# Designing a nanobody against a bacterial glutaredoxin

A phenylalanine between two active-site cysteines is the landmark of this site on a glutaredoxin from Pseudomonadota. Around it lie a proline, a second phenylalanine, several aspartates and flanking arginines. The binder is a 117-residue nanobody.

Target: MTRKIEVYIKPGCPFCTAAGRLLKSKGAAWTEIDIAAEPDRREEMIERSGGRRTVPQLFIGDEHVGGFDDLDALDQEGALDRMLAGD

Starting nanobody: QVQLQESGGGLVQAGGSLRLSCAASGSTSGINFMGWYRQAPGKQRELVAVIYRRHEIYADSVKGRFTISRDNAKNTVYLQMDSLRPEDTAVYYCNAGGRIYSEEQYWGQGTQVTVSS

Modelled complex:
Amino acid sequence: MTRKIEVYIKPGCPFCTAAGRLLKSKGAAWTEIDIAAEPDRREEMIERSGGRRTVPQLFIGDEHVGGFDDLDALDQEGALDRMLAGD
Amino acid sequence: QVQLQESGGGLVQAGGSLRLSCAASGSTSGINFMGWYRQAPGKQRELVAVIYRRHEIYADSVKGRFTISRDNAKNTVYLQMDSLRPEDTAVYYCNAGGRIYSEEQYWGQGTQVTVSS
Repeated sequence: MTRKIEVYIKPGCPFCTAAGRLLKSKGAAWTEIDIAAEPDRREEMIERSGGRRTVPQLFIGDEHVGGFDDLDALDQEGALDRMLAGD
Repeated sequence: QVQLQESGGGLVQAGGSLRLSCAASGSTSGINFMGWYRQAPGKQRELVAVIYRRHEIYADSVKGRFTISRDNAKNTVYLQMDSLRPEDTAVYYCNAGGRIYSEEQYWGQGTQVTVSS
């Protein structure tokens, strides 16, 4: 089954755009959650991430990946491709 | 510790160009990003552009007009600013650190860029 990818974002967030570019380069699809447009989702992000207050915050399935620097680190290690495959 | 020295700011007419430089000195081995933020009067400081490892990251408002680059031999980052607009008027701050959004970050003193119409 394809795992759902969720990314918490704000408008005009350059690291949010960078995270999207990286996911797109992998052929992944994702759902963006705009915490400026939906303020209640900001508290959701903080709770799900264990206290992270910055965007982006990425989730693959129920697993918290982290921000853009965390996503980039997983990609450099080769782990991101495995996570996206869901096997 | 890391010291950051900016240069290249000034007054320019709209449509013009400026090139900012920021040289890092000190204990630079732990630096993974270098870049620029800006702050206009009455506004919050905002990211302009940053080089993080292999990634060049730009604010939407400057894409296509500003180019960030790095000279690793000199520990220096540059911001080429073309097609300048009055709304680009701000103090531009060099910024460097190890982890994005970490508390351990270094800032320059800032350099004024003023774009007249």

All structures and all gains or losses in binding are computed, with no experimental confirmation. Numbering is sequential along each chain rather than by an antibody scheme, and residues belong to the nanobody unless marked as the target's. Each step modifies the baseline, meaning the best design so far.

## Step 1: Ile100 to Met

Ile100, in CDR3, rests against target Phe15 and Asp69. The methionine variant underperforms in silico and is dropped. It has no reliable pose, so the cause is unclear.

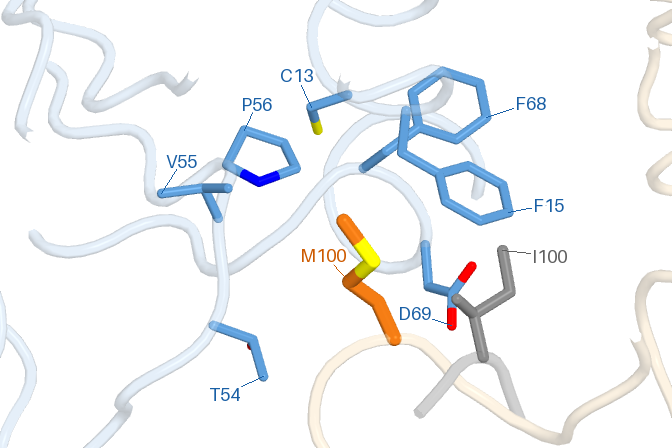
Ile100 to Met near target Phe15, Phe68 and Asp69, with the old side chain gray, the new one orange and target residues blue. In every panel, a dashed line is a polar contact in that particular model; the discussion ignores those that don't recur across predictions.

## Step 2: Ala59 to Met

Ala59, in CDR2, only grazes target Pro14. Methionine scores about level with the baseline, so alanine stays. The model cannot place this variant confidently, leaving any new contacts unknown.

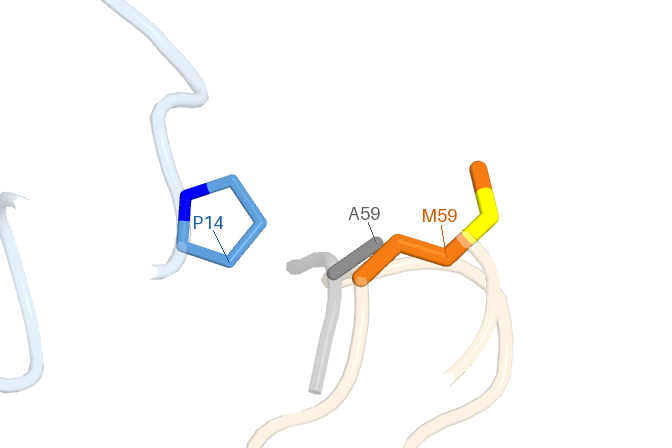
Ala59 to Met beside target Pro14.

## Step 3: Arg53 to Phe, Ile57 to Thr

In CDR2, Arg53 skims target Asp72 and Gln76, while Ile57 nestles among target Pro14, Phe15, Ala18 and Phe68. The pair scores below the baseline and is discarded. No dependable pose emerges. A smaller, polar threonine may suit that hydrophobic patch poorly, but either substitution could be responsible.

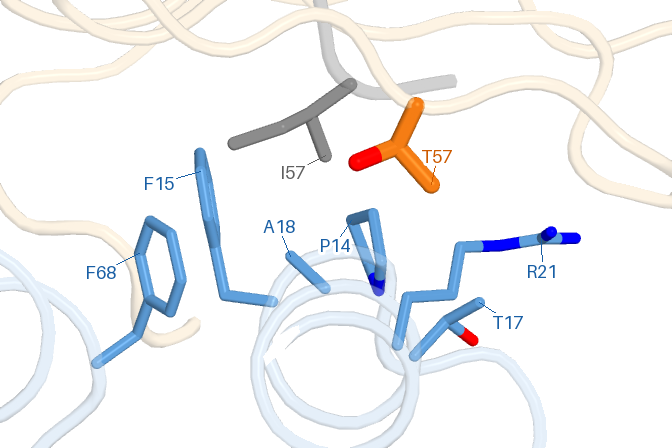
Ile57 to Thr near target Pro14, Phe15, Ala18 and Phe68.

## Step 4: His55 to Tyr, Arg99 to Gly

His55, in CDR2, lies against target Phe68 and Asp72 and hydrogen-bonds to the latter. Arg99, in CDR3, forms salt bridges with target Asp69 and Asp70 but sits near the like-charged target Arg52.

The modelled interaction gets weaker, and neither change is kept. The pose is uncertain, and with polar contacts at stake at both positions, blame cannot be assigned.

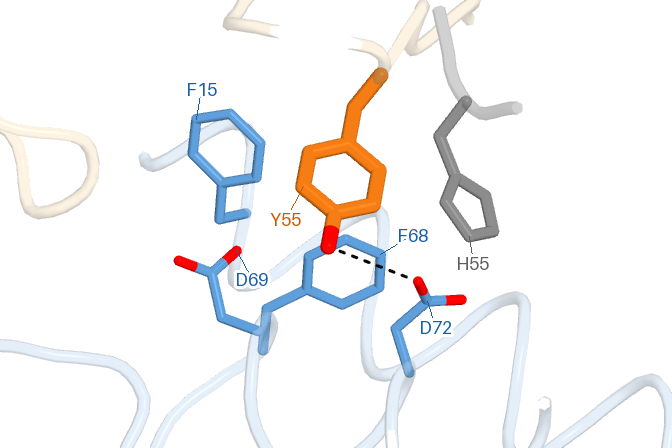
His55 to Tyr near target Phe68 and Asp72.

## Step 5: Glu56 to Tyr

Glu56, in CDR2, makes only glancing contact with target Arg21. Tyrosine outperforms it in silico and joins the baseline. Its contact with that arginine is just as marginal, so the contacts do not explain the gain.

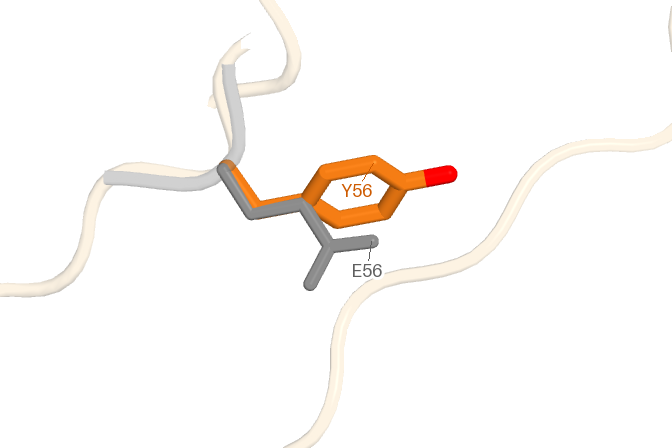
Glu56 to Tyr, with no target residue close enough to draw.

## Step 6: Tyr56 to Val

The new Tyr56 brushes target Arg21. Valine scores below it, so tyrosine remains. There is no trustworthy pose to inspect, though branching next to the backbone might disturb the local shape of CDR2.

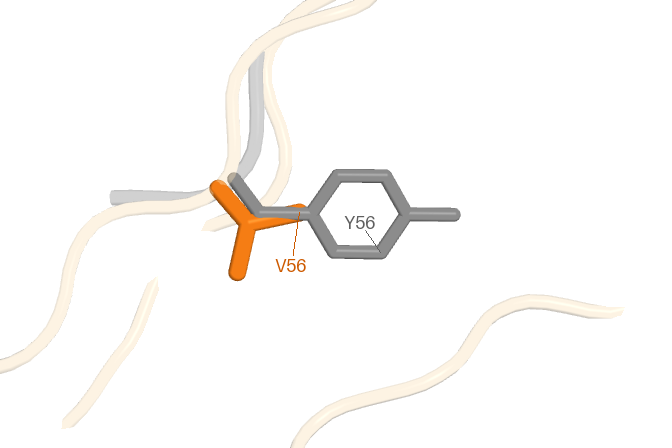
Tyr56 to Val, with no target residue within drawing range.

## Step 7: Arg53 to Ser, Tyr58 to Thr

In this baseline, Arg53 forms a salt bridge with target Asp72, and its CDR2 neighbour Tyr58 just reaches target Pro14. The double substitution is predicted to destabilize the complex severely and is rejected. Its pose is unresolved. Losing a positive charge beside an aspartate could hurt, but so could shrinking Tyr58.

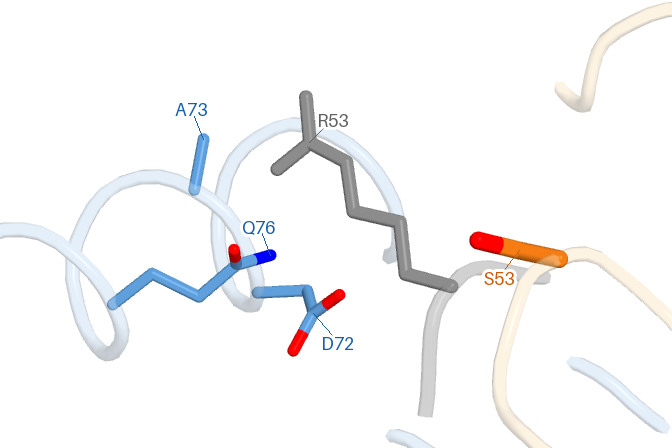
Arg53 to Ser near target Asp72, Ala73 and Gln76.

## Step 8: Phe33 to Trp, Tyr101 to Arg

Phe33, in CDR1, has no consistent contact with the target. Tyr101, in CDR3, leans on target Thr54 and hydrogen-bonds to the backbone of target Val55. The modelled interaction gets stronger, and both substitutions carry forward.

Trp33 reaches target Phe15. Arg101 forms salt bridges with target Asp69 and Asp70, makes a backbone hydrogen bond to target Thr54, and lies against target Arg52 despite their like charges. Tyr52 shifts from target Asp69 and Asp72 onto target Phe15, which Leu47 leaves. Both aromatic packing and charge pairing plausibly help, but their shares are unknown.

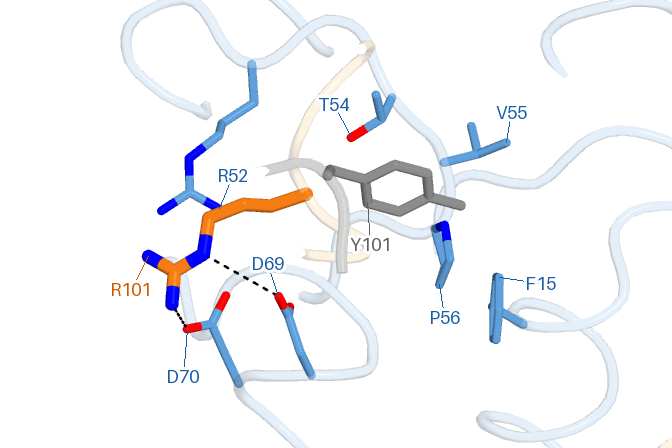
Tyr101 to Arg among target Arg52, Thr54, Asp69 and Asp70.

## Step 9: Ile57 to Leu

Ile57 now contacts target Pro14, Thr17 and Ala18. With leucine the design scores far below the baseline, so isoleucine stays. Leu57 keeps target Pro14 and Ala18 but loses Thr17. The two side chains are isomers, which suggests that this patch reads shape as well as hydrophobicity.

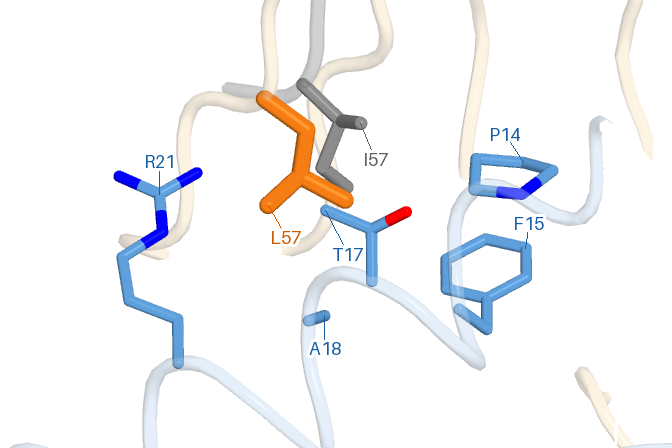
Ile57 to Leu against target Pro14, Thr17 and Ala18.

## Step 10: Arg99 to Pro

By now Arg99 has only a faint contact with target Asp69. Proline is predicted to stabilize the complex and is adopted.

Pro99 makes no lasting target contact, so it may act by stiffening CDR3 or removing a charge made redundant by Arg101. Elsewhere, Tyr37 hydrogen-bonds to the backbone of target Gly12, and Tyr58 takes over a backbone hydrogen bond to target Arg21 from Tyr56. Arg54 settles on target Gln76, while it and Arg53 lose their salt bridges.

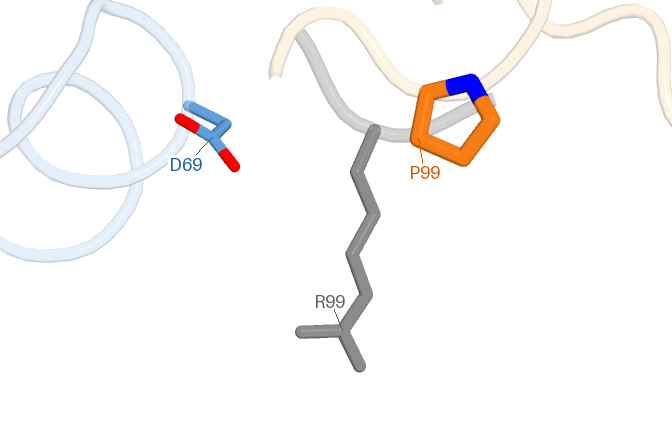
Arg99 to Pro near target Asp69.

## Step 11: Ser102 to Tyr

Ser102, in CDR3, lightly touches target Thr54. The tyrosine variant scores above the baseline and replaces it. Tyr102 also only grazes that threonine, but Glu103 now packs against it, hinting at an indirect effect on the loop.

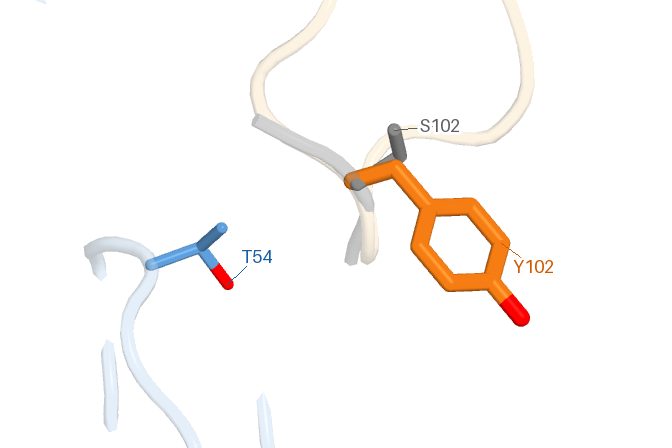
Ser102 to Tyr beside target Thr54.

## Step 12: Ile100 to Met

In the current baseline, Ile100 sits against target Phe15, Phe68 and Asp69. Methionine underperforms by a wide margin in silico and is set aside.

Met100 only skims target Thr54 and Asp69, and Arg101 loses both salt bridges and its backbone hydrogen bond. In this sequence context, the loop apparently fails to seat.

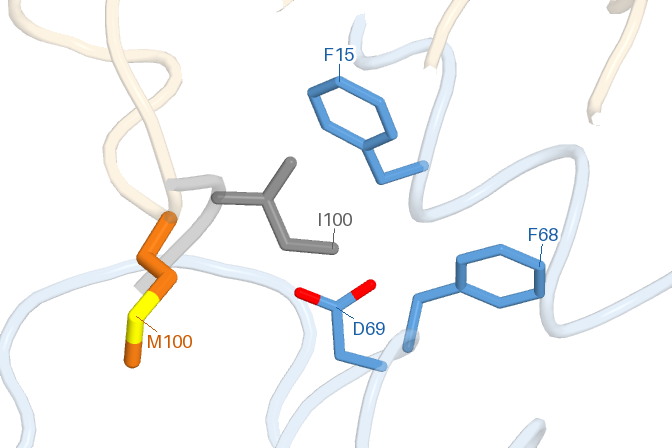
Ile100 to Met near target Phe15, Phe68 and Asp69.

## Step 13: Glu103 to Ala

Glu103, in CDR3, rests on target Thr54. With alanine the modelled interaction gets weaker, so the baseline stands.

Ala103 hardly reaches the threonine. The Tyr37 and Tyr58 hydrogen bonds disappear, as does a salt bridge from Asp60 to target Arg21. Arg53 and Arg54 regain salt bridges to target Asp72 and Asp75, respectively, and Arg101 packs against target Arg52, but this seems insufficient compensation.

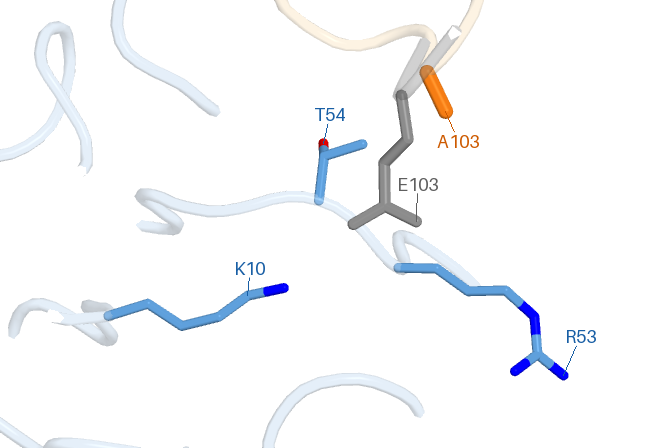
Glu103 to Ala near target Lys10, Arg53 and Thr54.

## Step 14: Ile100 to Met, Glu103 to Ala

The baseline still has Ile100 on target Phe15, Phe68 and Asp69, and Glu103 on target Thr54. Together, the substitutions outperform it in silico and are kept, although each loses alone.

Met100 holds all of isoleucine's contacts and adds backbone hydrogen bonds to target Thr54 and Asp69, while Ala103 stays at the fringe. Tyr52 gains target Asp69, Arg54 pairs with target Asp75, and Arg101 meets target Arg52. The Tyr37, Tyr58 and Asp60 contacts are lost as in step 13. Trimming residue 103 probably lets the loop settle in a way that accommodates methionine.

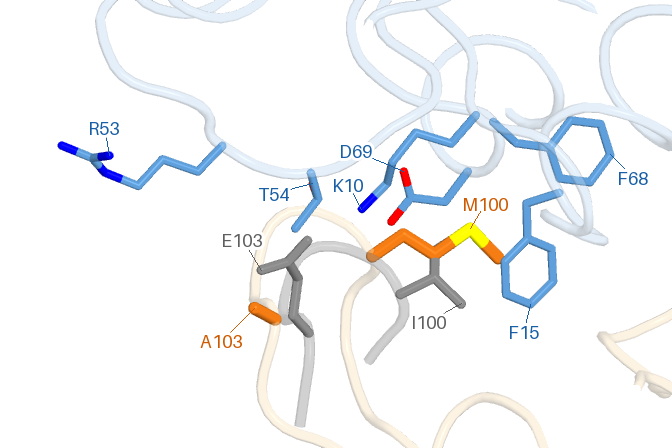
Ile100 to Met and Glu103 to Ala near target Phe15, Thr54, Phe68 and Asp69.

## Step 15: Tyr58 to Met

Tyr58 now has no persistent target contact. Methionine leaves the modelled interaction essentially unchanged and is not adopted. Met58 is equally disengaged, which may explain the tolerance, and Tyr52 picks up target Asp72 without evident benefit.

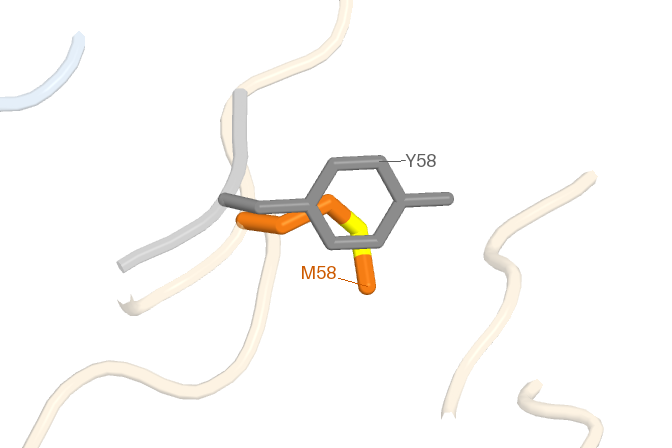
Tyr58 to Met, with no target residue near enough to show.

## Step 16: Arg53 to Lys

Arg53 is again only in light contact with target Asp72. Lysine scores on a par with it, so arginine stays. Lys53 keeps the same charge and slight contact, which is probably why little changes.

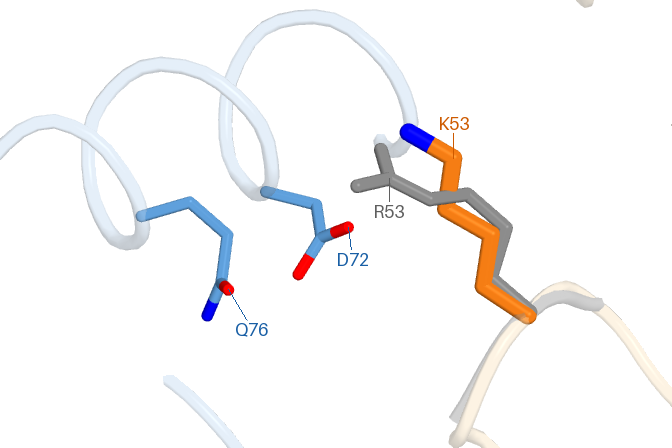
Arg53 to Lys near target Asp72 and Gln76.

## Step 17: Tyr56 to Arg

Tyr56 makes a backbone hydrogen bond to target Arg21. Arginine performs about equally in silico, and tyrosine is retained. Arg56 preserves the bond, which needs no particular side chain, although the earlier glutamate and valine results suggest that not every residue suits this position.

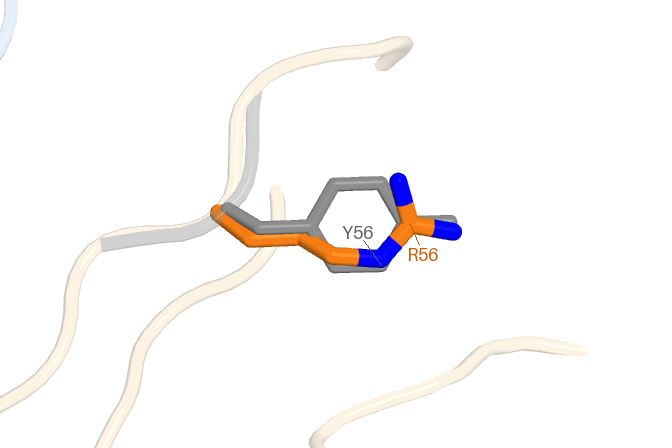
Tyr56 to Arg, with no target residue close enough to draw.

## The resulting design

The best design comes from step 14 and carries Trp33, Tyr56, Pro99, Met100, Arg101, Tyr102 and Ala103. It scores far above the starting nanobody, with a confidently predicted interface.

Final nanobody: QVQLQESGGGLVQAGGSLRLSCAASGSTSGINWMGWYRQAPGKQRELVAVIYRRHYIYADSVKGRFTISRDNAKNTVYLQMDSLRPEDTAVYYCNAGGPMRYAEQYWGQGTQVTVSS

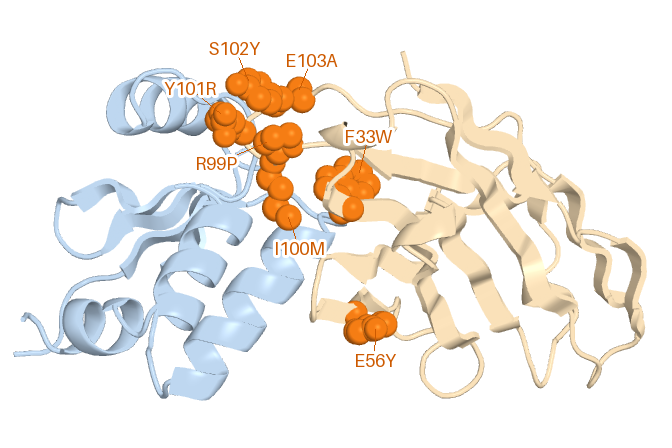
The final complex, with the target pale blue, the binder pale orange and the changed side chains as orange spheres.

## What this target wants

The predictions favor hydrophobic and aromatic cover over target Pro14, Phe15 and Phe68. Trp33, Val50, Tyr52 and Met100 surround target Phe15, Leu47 and Val50 meet target Pro14, and isoleucine at 57 fits against target Pro14, Thr17 and Ala18.

The acidic edge appears to suit cations and hydrogen-bond donors, with Arg54 pairing with target Asp72 and Asp75, and His55 bonding to target Asp72. In CDR3, the models favor proline at 99, tyrosine at 102, and methionine at 100 only alongside alanine at 103. Arg101 arrived together with Trp33, and its remaining clear contact is packing on target Arg52.

The predictions argue against leucine at 57, glutamate or valine at 56, and shrinking Arg53 and Tyr58 together. Above all, they favor judging CDR3 substitutions in combination, since two that each weaken the modelled interaction can strengthen it as a pair.